# Reading a minibinder's interface with HigA

The surface this binder covers on HigA, a bacterial killer suppression protein, combines an exposed strand edge, a neighbouring helix and the hydrophobic side chains between them, with charged residues around the rim. The 93-residue minibinder pairs a strand with that edge and rests its first and second helices alongside. All structures and outcomes here are computer predictions of binding, not measurements.

Target sequence: MYGSKMAGKLQQRLMELKAAICLDDISRRPPPRCHLMTGDRDGQLSVDLKHPYRLYFIPANDPIPKTDDGSLDWCKVTEIEIIEVFDPH

Starting binder: QSDLFDEFLRAFSDLFSFRISIGDDGNEEAEEFAEMVALIERILSEAPKEVARSLLRAIADKAERAGGKGVSSRELRKAVIEALKEALEEASQ

Computed backbone of the complex, before any changes:
């Protein structure tokens, strides 16, 4: 019933998080296209829902896991905080 | 169409900020969030635009008043979901 609608895509993304071990398990390719944001949303990540909507969230591990070069350590992110569903346009 | 969806997603989204432990089997807040989005989407699809706006605005205003009276976020989320279910039932008649 909700498979191609926005709520259905949201349910799918939440199930993917439930099935993962860490953030690195979430695909950086479509359909989720998980990636770090820049600019006004620096420090946030997004995954795609139904176009044009995205789900925005942040790492919530304390401290936020970083690699030696200061970048986010995706393999060690096991907690996230959901921020919003938003059309970035 | 999407302007109304955006409007009401924003109106209700503050009630649904929550944490997920990746790999965790259950999260009541995540389920409530997904349900809220689905209910708003269905109301907007099943009712004329003005009817949907009126129903959703009434729910948002009631939630704002209840929040101002010290009703907890958990109680507000449950009340909003119940109100959305009732609105969907009315929109479907």
């Amino acid at each position: 019933m909700y498979g191609s609608k926005m709520a259905g895509k949201l349910q799918q993304r939440l199930m993917e998080l439930k099935a993962a071990i860490c953030l690195d398990d979430i695909s950086r390719r479509p359909p989720p296209r998980c990636h770090l944001m820049t600019g006004d949303r620096d420090g946030q990540l997004s995954v795609d829902l139904k176009h044009p909507y995205r789900l925005y969230f942040i790492p919530a591990n304390d401290p936020i896991p970083k690699t030696d070069d200061g970048s986010l350590d995706w393999c060690k992110v096991t907690e996230i905080e959901i921020i919003e569903v938003f059309d970035p346009h | 169409q999407s302007d109304l969806f955006d409007e009401f997603l924003r109106a209700f989204s503050d009630l649904f900020s929550f944490r997920i432990s990746i790999g965790d089997d259950g999260n009541e807040e995540a389920e409530e969030f997904a349900e809220m989005v689905a209910l708003i989407e269905r109301i907007l699809s099943e009712a004329p635009k003005e009817v949907a706006r009126s129903l959703l605005r009434a729910i948002a205003d009631k939630a704002e008043r209840a929040g101002g009276k010290g009703v907890s976020s958990r109680e507000l989320r449950k009340a909003v979901i119940e109100a959305l279910k009732e609105a969907l039932e009315e929109a479907s008649q």

Each mutant is made from, and compared with, the parent sequence, meaning the best design so far. Target residues are marked as HigA's; all others belong to the binder.

## The first helix and the strand's exit

Q: Binder D6, in the first helix, hydrogen-bonds to HigA Y53 but lies near the like charge of HigA D87. What does D6F do?

A: It ranks worse. The ring touches HigA Y53 and V85, but that packing apparently cannot replace the hydrogen bond.

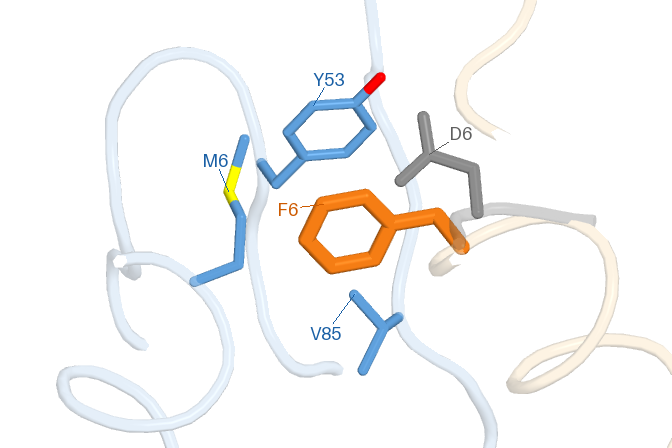
D6F near HigA M6, Y53 and V85, with the old binder laid onto the new pose: old side chain gray, new one orange, target residues blue. These views use one predicted model apiece and draw its polar contacts as dashes; the text follows the consensus of the predictions, so the two can differ.

Q: I22, in the loop after the strand, touches HigA L17, A20, C22, L23 and T78. How does I22L fare?

A: This mutant ranks better and becomes the parent sequence. Leucine keeps the backbone hydrogen bond to HigA T78 and trades HigA A20 and L23 for I80. Branching farther from the backbone may suit this hollow.

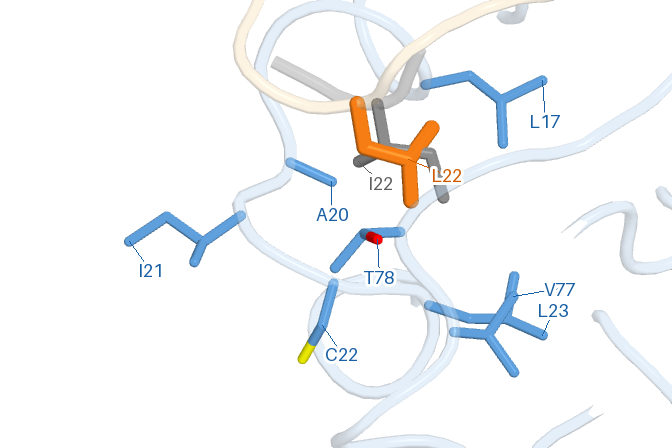
I22L among HigA L17, A20, C22, L23 and T78.

## The paired strand and its flanks

Q: I20, in the strand, lies against HigA K18, I80 and I82. E41, in the second helix, touches HigA S4 and hydrogen-bonds to the backbone of HigA A7. What follows from I20G with E41Y?

A: The pair ranks far worse, and no reliable bound arrangement emerges. Glycine could loosen the strand, while tyrosine could forfeit the hydrogen bond.

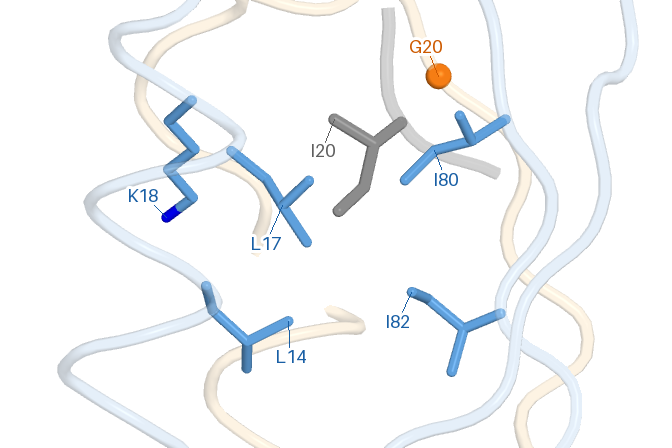
I20G near HigA K18, I80 and I82.

Q: F18 meets HigA I82 through both its ring and its backbone. What happens with F18G?

A: The result ranks worse. Backbone pairing survives without the packing, suggesting that the ring contributes or that glycine makes the strand too flexible.

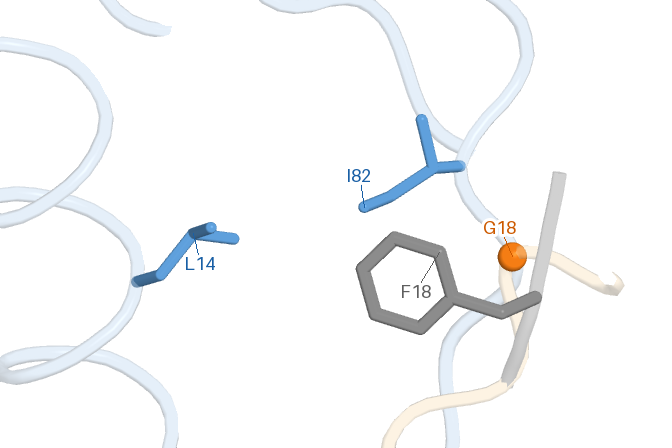
F18G beside HigA L14 and I82.

Q: S17, just before the strand, only grazes HigA E81, I82 and I83, while I20 rests on HigA K18, I80 and I82. How do S17W and I20Y do together?

A: They rank worse. Tryptophan reaches HigA E81 as binder R19 loses that contact, and tyrosine exchanges HigA I82 for L17. The large rings seem to redistribute packing without improving it.

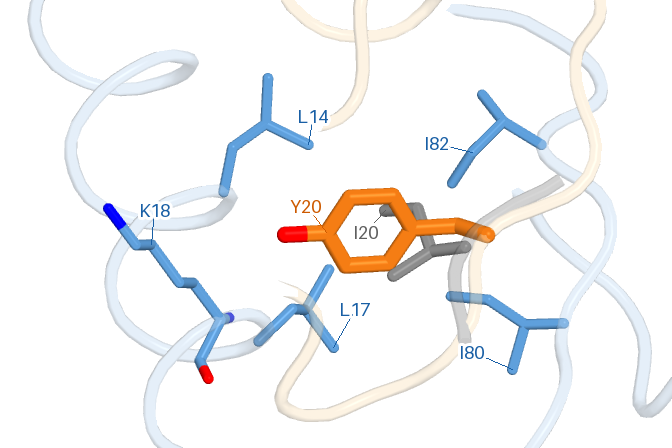
I20Y among HigA L17, K18, I80 and I82.

Q: R10, in the first helix, forms a salt bridge with HigA E84 and touches HigA F86. L22 contacts HigA L17, C22, T78 and I80. What about R10P with L22A?

A: This combination ranks worse. The salt bridge disappears, and alanine touches HigA I21 and T78 but misses HigA L17, C22 and I80. Either loss could matter, as could proline's tendency to disrupt helices.

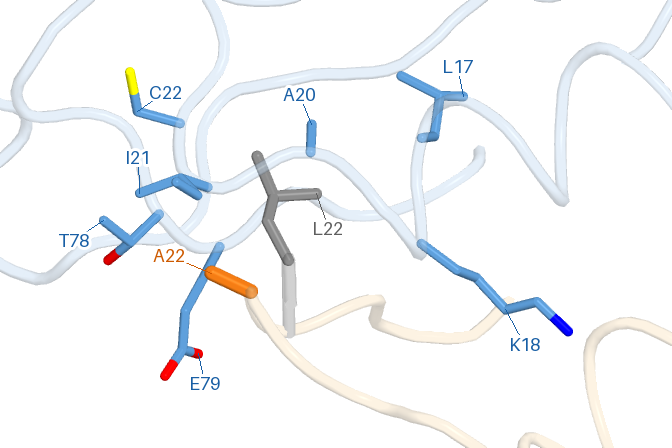
L22A near HigA L17, I21, C22 and T78.

## Around the start of HigA's helix

Q: F5, in the first helix, sits against HigA M6 and Y53, and R10 pairs with HigA E84. Where do F5A and R10Q leave the design?

A: It ranks far worse. Alanine scarcely reaches HigA Y53, and glutamine keeps contact with HigA F86 but has no charge for the salt bridge. The helix probably loses support at both places.

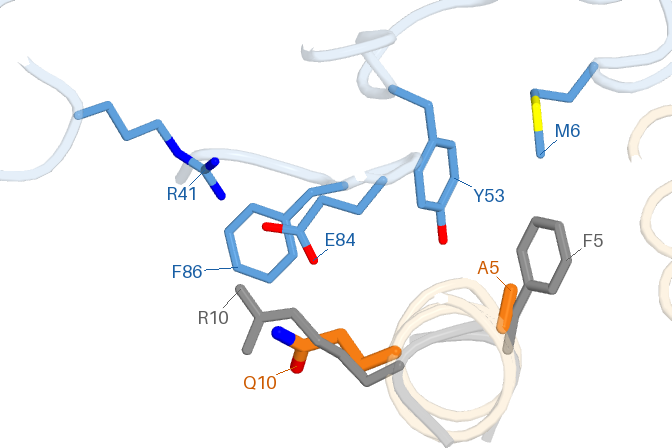
F5A and R10Q with HigA M6, Y53, E84 and F86.

Q: Binder E41 touches HigA S4 and hydrogen-bonds to the backbone of HigA A7. What does E41R do alone?

A: The mutant ranks far worse and cannot be placed on the target with confidence. HigA A7 lies near the start of a helix, where exposed backbone NH groups favor a negatively charged acceptor. Arginine, a positive donor, is probably mismatched there.

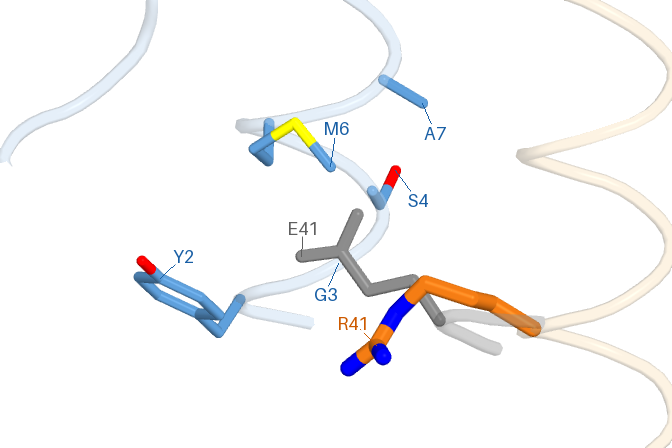
E41R near HigA S4, M6 and A7.

Q: V37, in the second helix, nestles against HigA M6, A7 and L10. How does V37I compare?

A: It ranks worse, although isoleucine touches the same residues. Elsewhere, binder R10 loses its salt bridge to HigA E84, but the local contacts offer no explanation.

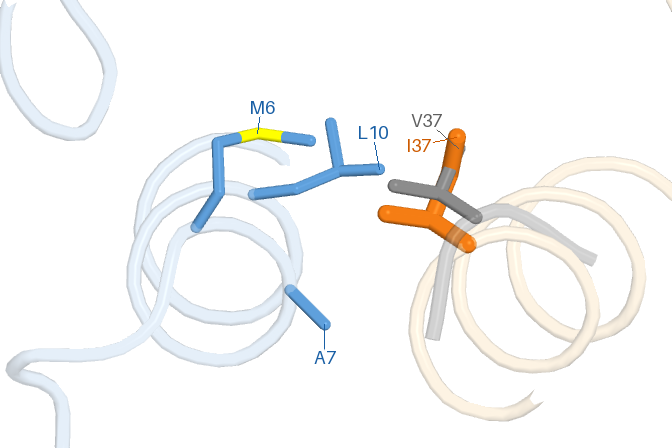
V37I against HigA M6, A7 and L10.

## The strand and the helices beside it

Q: I20 pairs its backbone with HigA I80 and lays its side chain on HigA K18, I80 and I82. What comes of I20N?

A: The ranking is about the same, and the parent sequence stays. Asparagine keeps only the backbone pairing, while small contacts appear elsewhere, including binder L22 with HigA L23. Hydrophobic packing at position 20 therefore seems dispensable.

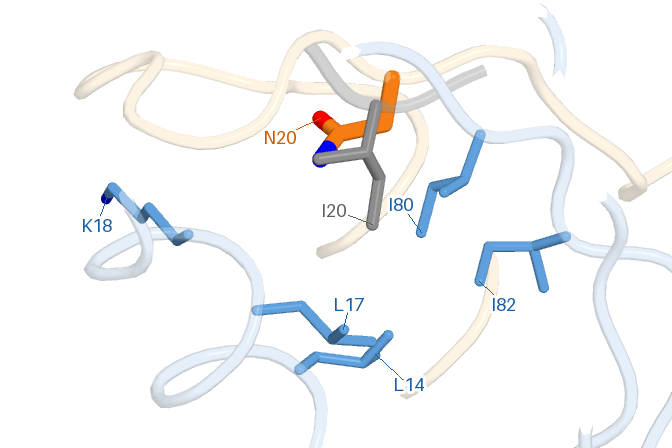
I20N beside HigA K18, I80 and I82.

Q: L9, in the first helix, touches HigA Y53 and V85, while E41 bonds to the backbone of HigA A7. What is the effect of L9Y with E41K?

A: Together they rank far worse, leaving no dependable model of the complex. Lysine plausibly repeats arginine's charge mismatch, so the tyrosine cannot be judged separately.

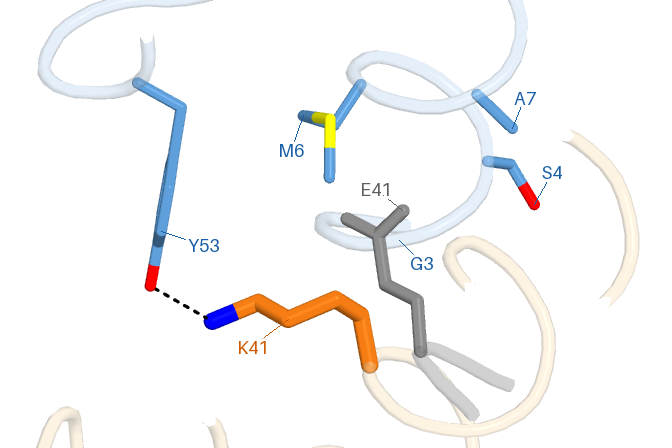
E41K near HigA S4, M6, A7 and Y53.

Q: L22 reaches HigA I80, and E41 reaches HigA S4 and A7. How does the conservative pair L22I and E41D fare?

A: It ranks worse. Isoleucine resumes its original contacts, while aspartate touches HigA G3 and lacks the bond to HigA A7. The acid may be too short, though undoing I22L could by itself explain the outcome.

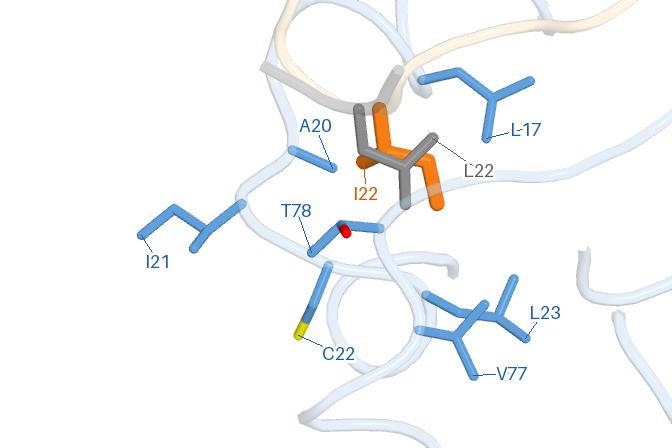
L22I among HigA L17, A20, C22, L23 and T78.

## The faces of the binder's helices

Q: Loop residue D24 just brushes HigA K18, and A30, in the second helix, hardly reaches HigA L14. What do D24I and A30V bring?

A: The design ranks far worse. Isoleucine adds no real contact, while valine meets HigA L14 and K18, and binder I20 loses touch with that lysine. Crowding, or removing an acid near a positive charge, may be responsible.

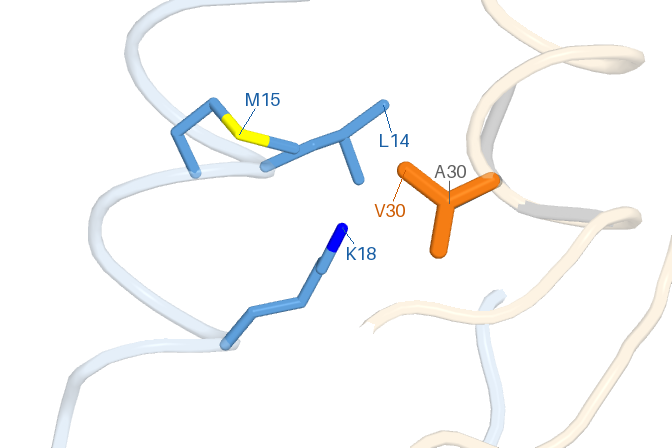
A30V facing HigA L14, M15 and K18.

Q: L9 spans HigA Y53 and V85, whereas E35, in the second helix, has no lasting target contact. What happens with L9A and E35D?

A: This mutant ranks far worse. Alanine leaves HigA Y53 and only skims HigA V85, and position 35 remains outside the interface. Lost packing is the likelier cause, although aspartate may also weaken the helix.

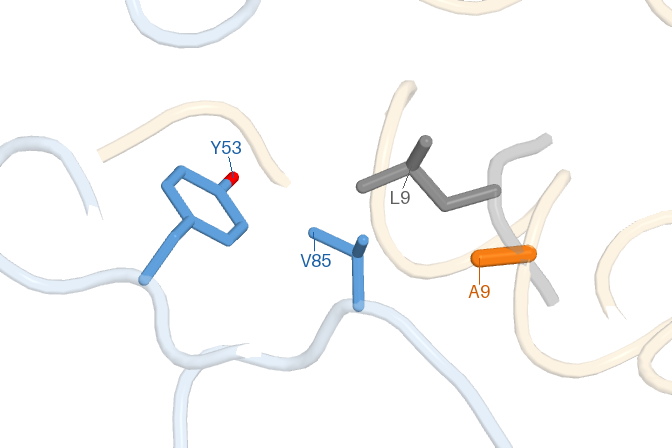
L9A opposite HigA Y53 and V85.

Q: L9V alters the same contact with HigA Y53 and V85, while A58K changes a third-helix position off the interface. How does this pair compare?

A: It ranks worse than the parent sequence. Valine retains HigA V85 but not Y53, and the lysine finds no target partner. The milder drop than with alanine fits a need for reach at position 9, though the accompanying changes differ.

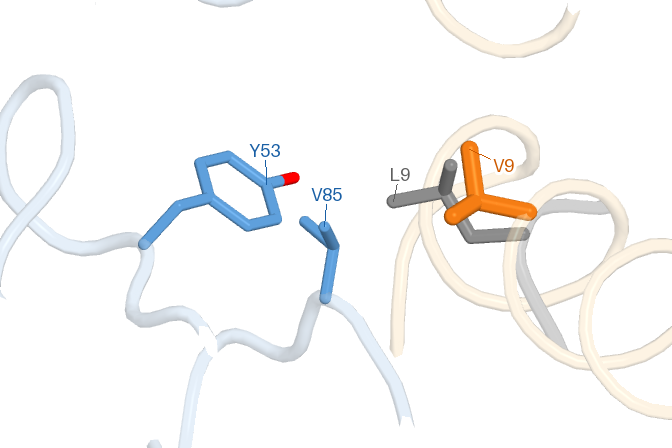
L9V opposite HigA Y53 and V85.

Q: E35 makes no consistent contact, while E41 hydrogen-bonds to HigA A7. What results from E35Y with E41L?

A: The pair ranks far worse. Tyrosine stays off the target, leucine touches HigA G3, and binder R10 loses its salt bridge. Leucine's side chain cannot accept a hydrogen bond, which probably contributes.

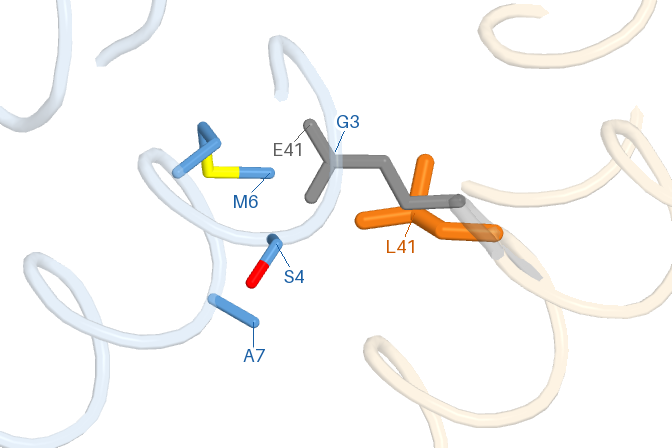
E41L near HigA G3, S4, M6 and A7.

## The rim of the site

Q: S17 lies at the fringe of HigA E81, I82 and I83, and I20 touches HigA K18, I80 and I82. How do S17R and I20H fare?

A: They rank better, and both enter the parent sequence. Arginine forms a salt bridge with HigA E81 and leans on HigA I83. Histidine keeps the contact with HigA K18 and the backbone pairing. Since position 20 tolerates asparagine, the salt bridge is a plausible source of the gain, but neither change is tested alone.

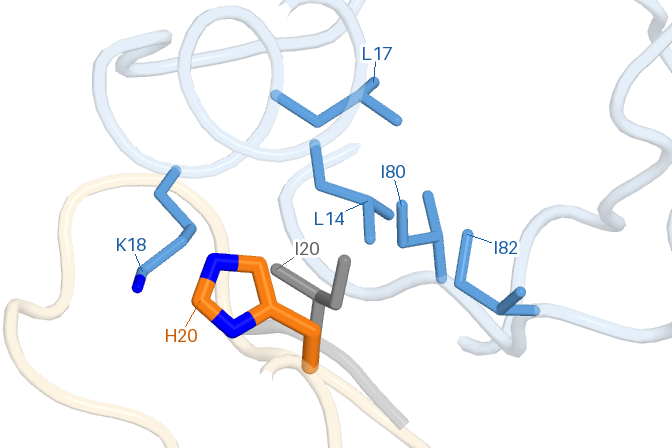
I20H beside HigA K18, I80 and I82.

Q: The ring of F5 rests on HigA M6 and Y53. What does F5M do?

A: It ranks about level, so phenylalanine stays. Methionine retains HigA Y53 but not M6, suggesting that a sizeable nonpolar side chain can serve without being aromatic.

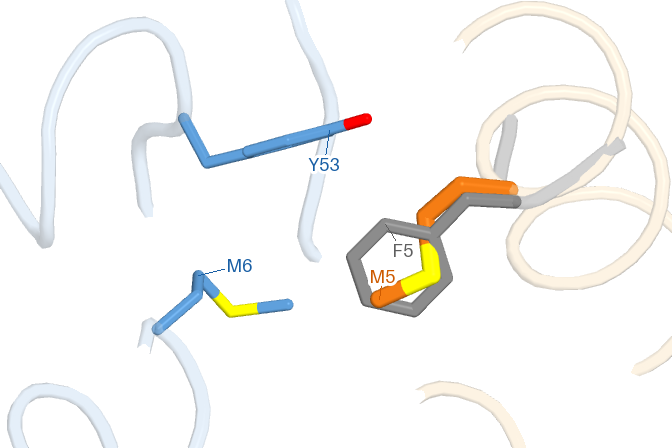
F5M next to HigA M6 and Y53.

Q: F12, in the first helix, has no stable target contact, and A30 sits at the edge of HigA L14. What about F12L with A30I?

A: The mutant ranks worse. Leucine remains off the interface, isoleucine meets HigA L14 and K18, and binder L9 loses HigA Y53. Bulk at position 30 may shift the binder, or F12L may disturb its own packing.

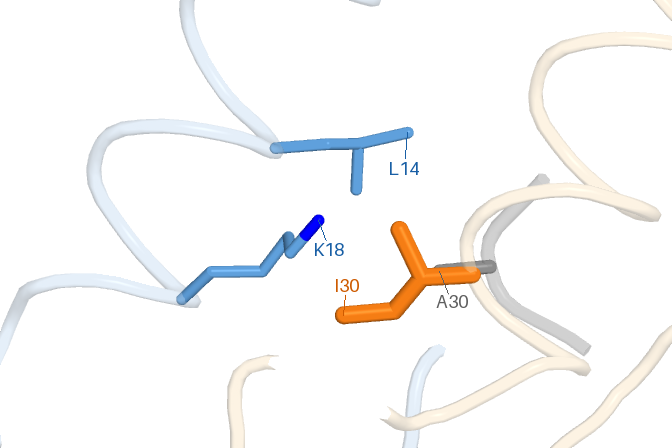
A30I facing HigA L14 and K18.

## What HigA wants from a binder

The best design carries S17R, I20H and I22L. It ranks far better than the start in predicted binding, and its interface is modelled with confidence.

Final binder: QSDLFDEFLRAFSDLFRFRHSLGDDGNEEAEEFAEMVALIERILSEAPKEVARSLLRAIADKAERAGGKGVSSRELRKAVIEALKEALEEASQ

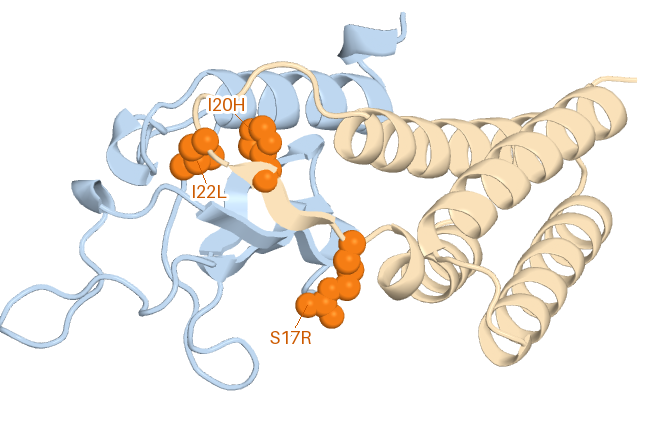
The whole final complex, with HigA pale blue, the binder pale orange and the side chains changed by S17R, I20H and I22L as orange spheres.

The predictions favor a binder whose backbone pairs with HigA I82, I80 and T78 through positions 18, 20 and 22. Phenylalanine is preferred to glycine at 18, and leucine to isoleucine at 22, while position 20 accepts polar asparagine or histidine. Arginines at 10 and 17 complement HigA E84 and E81, although neither is tested in isolation.

In the helices, the favored pattern is a large nonpolar side chain at 5, hydrogen-bonding aspartate at 6 and leucine at 9, together covering HigA Y53 and V85. V37 and the untested F33 cover HigA L10, and glutamate at 41 reaches the backbone of HigA A7.

The predictions argue most clearly against a positive charge at 41, and every mutant that replaces this glutamate ranks worse. Glycine in the strand, phenylalanine at 6 and isoleucine at 37 are also disfavored. Shortening position 9 or enlarging position 30 looks unpromising too, though that evidence comes only from paired changes.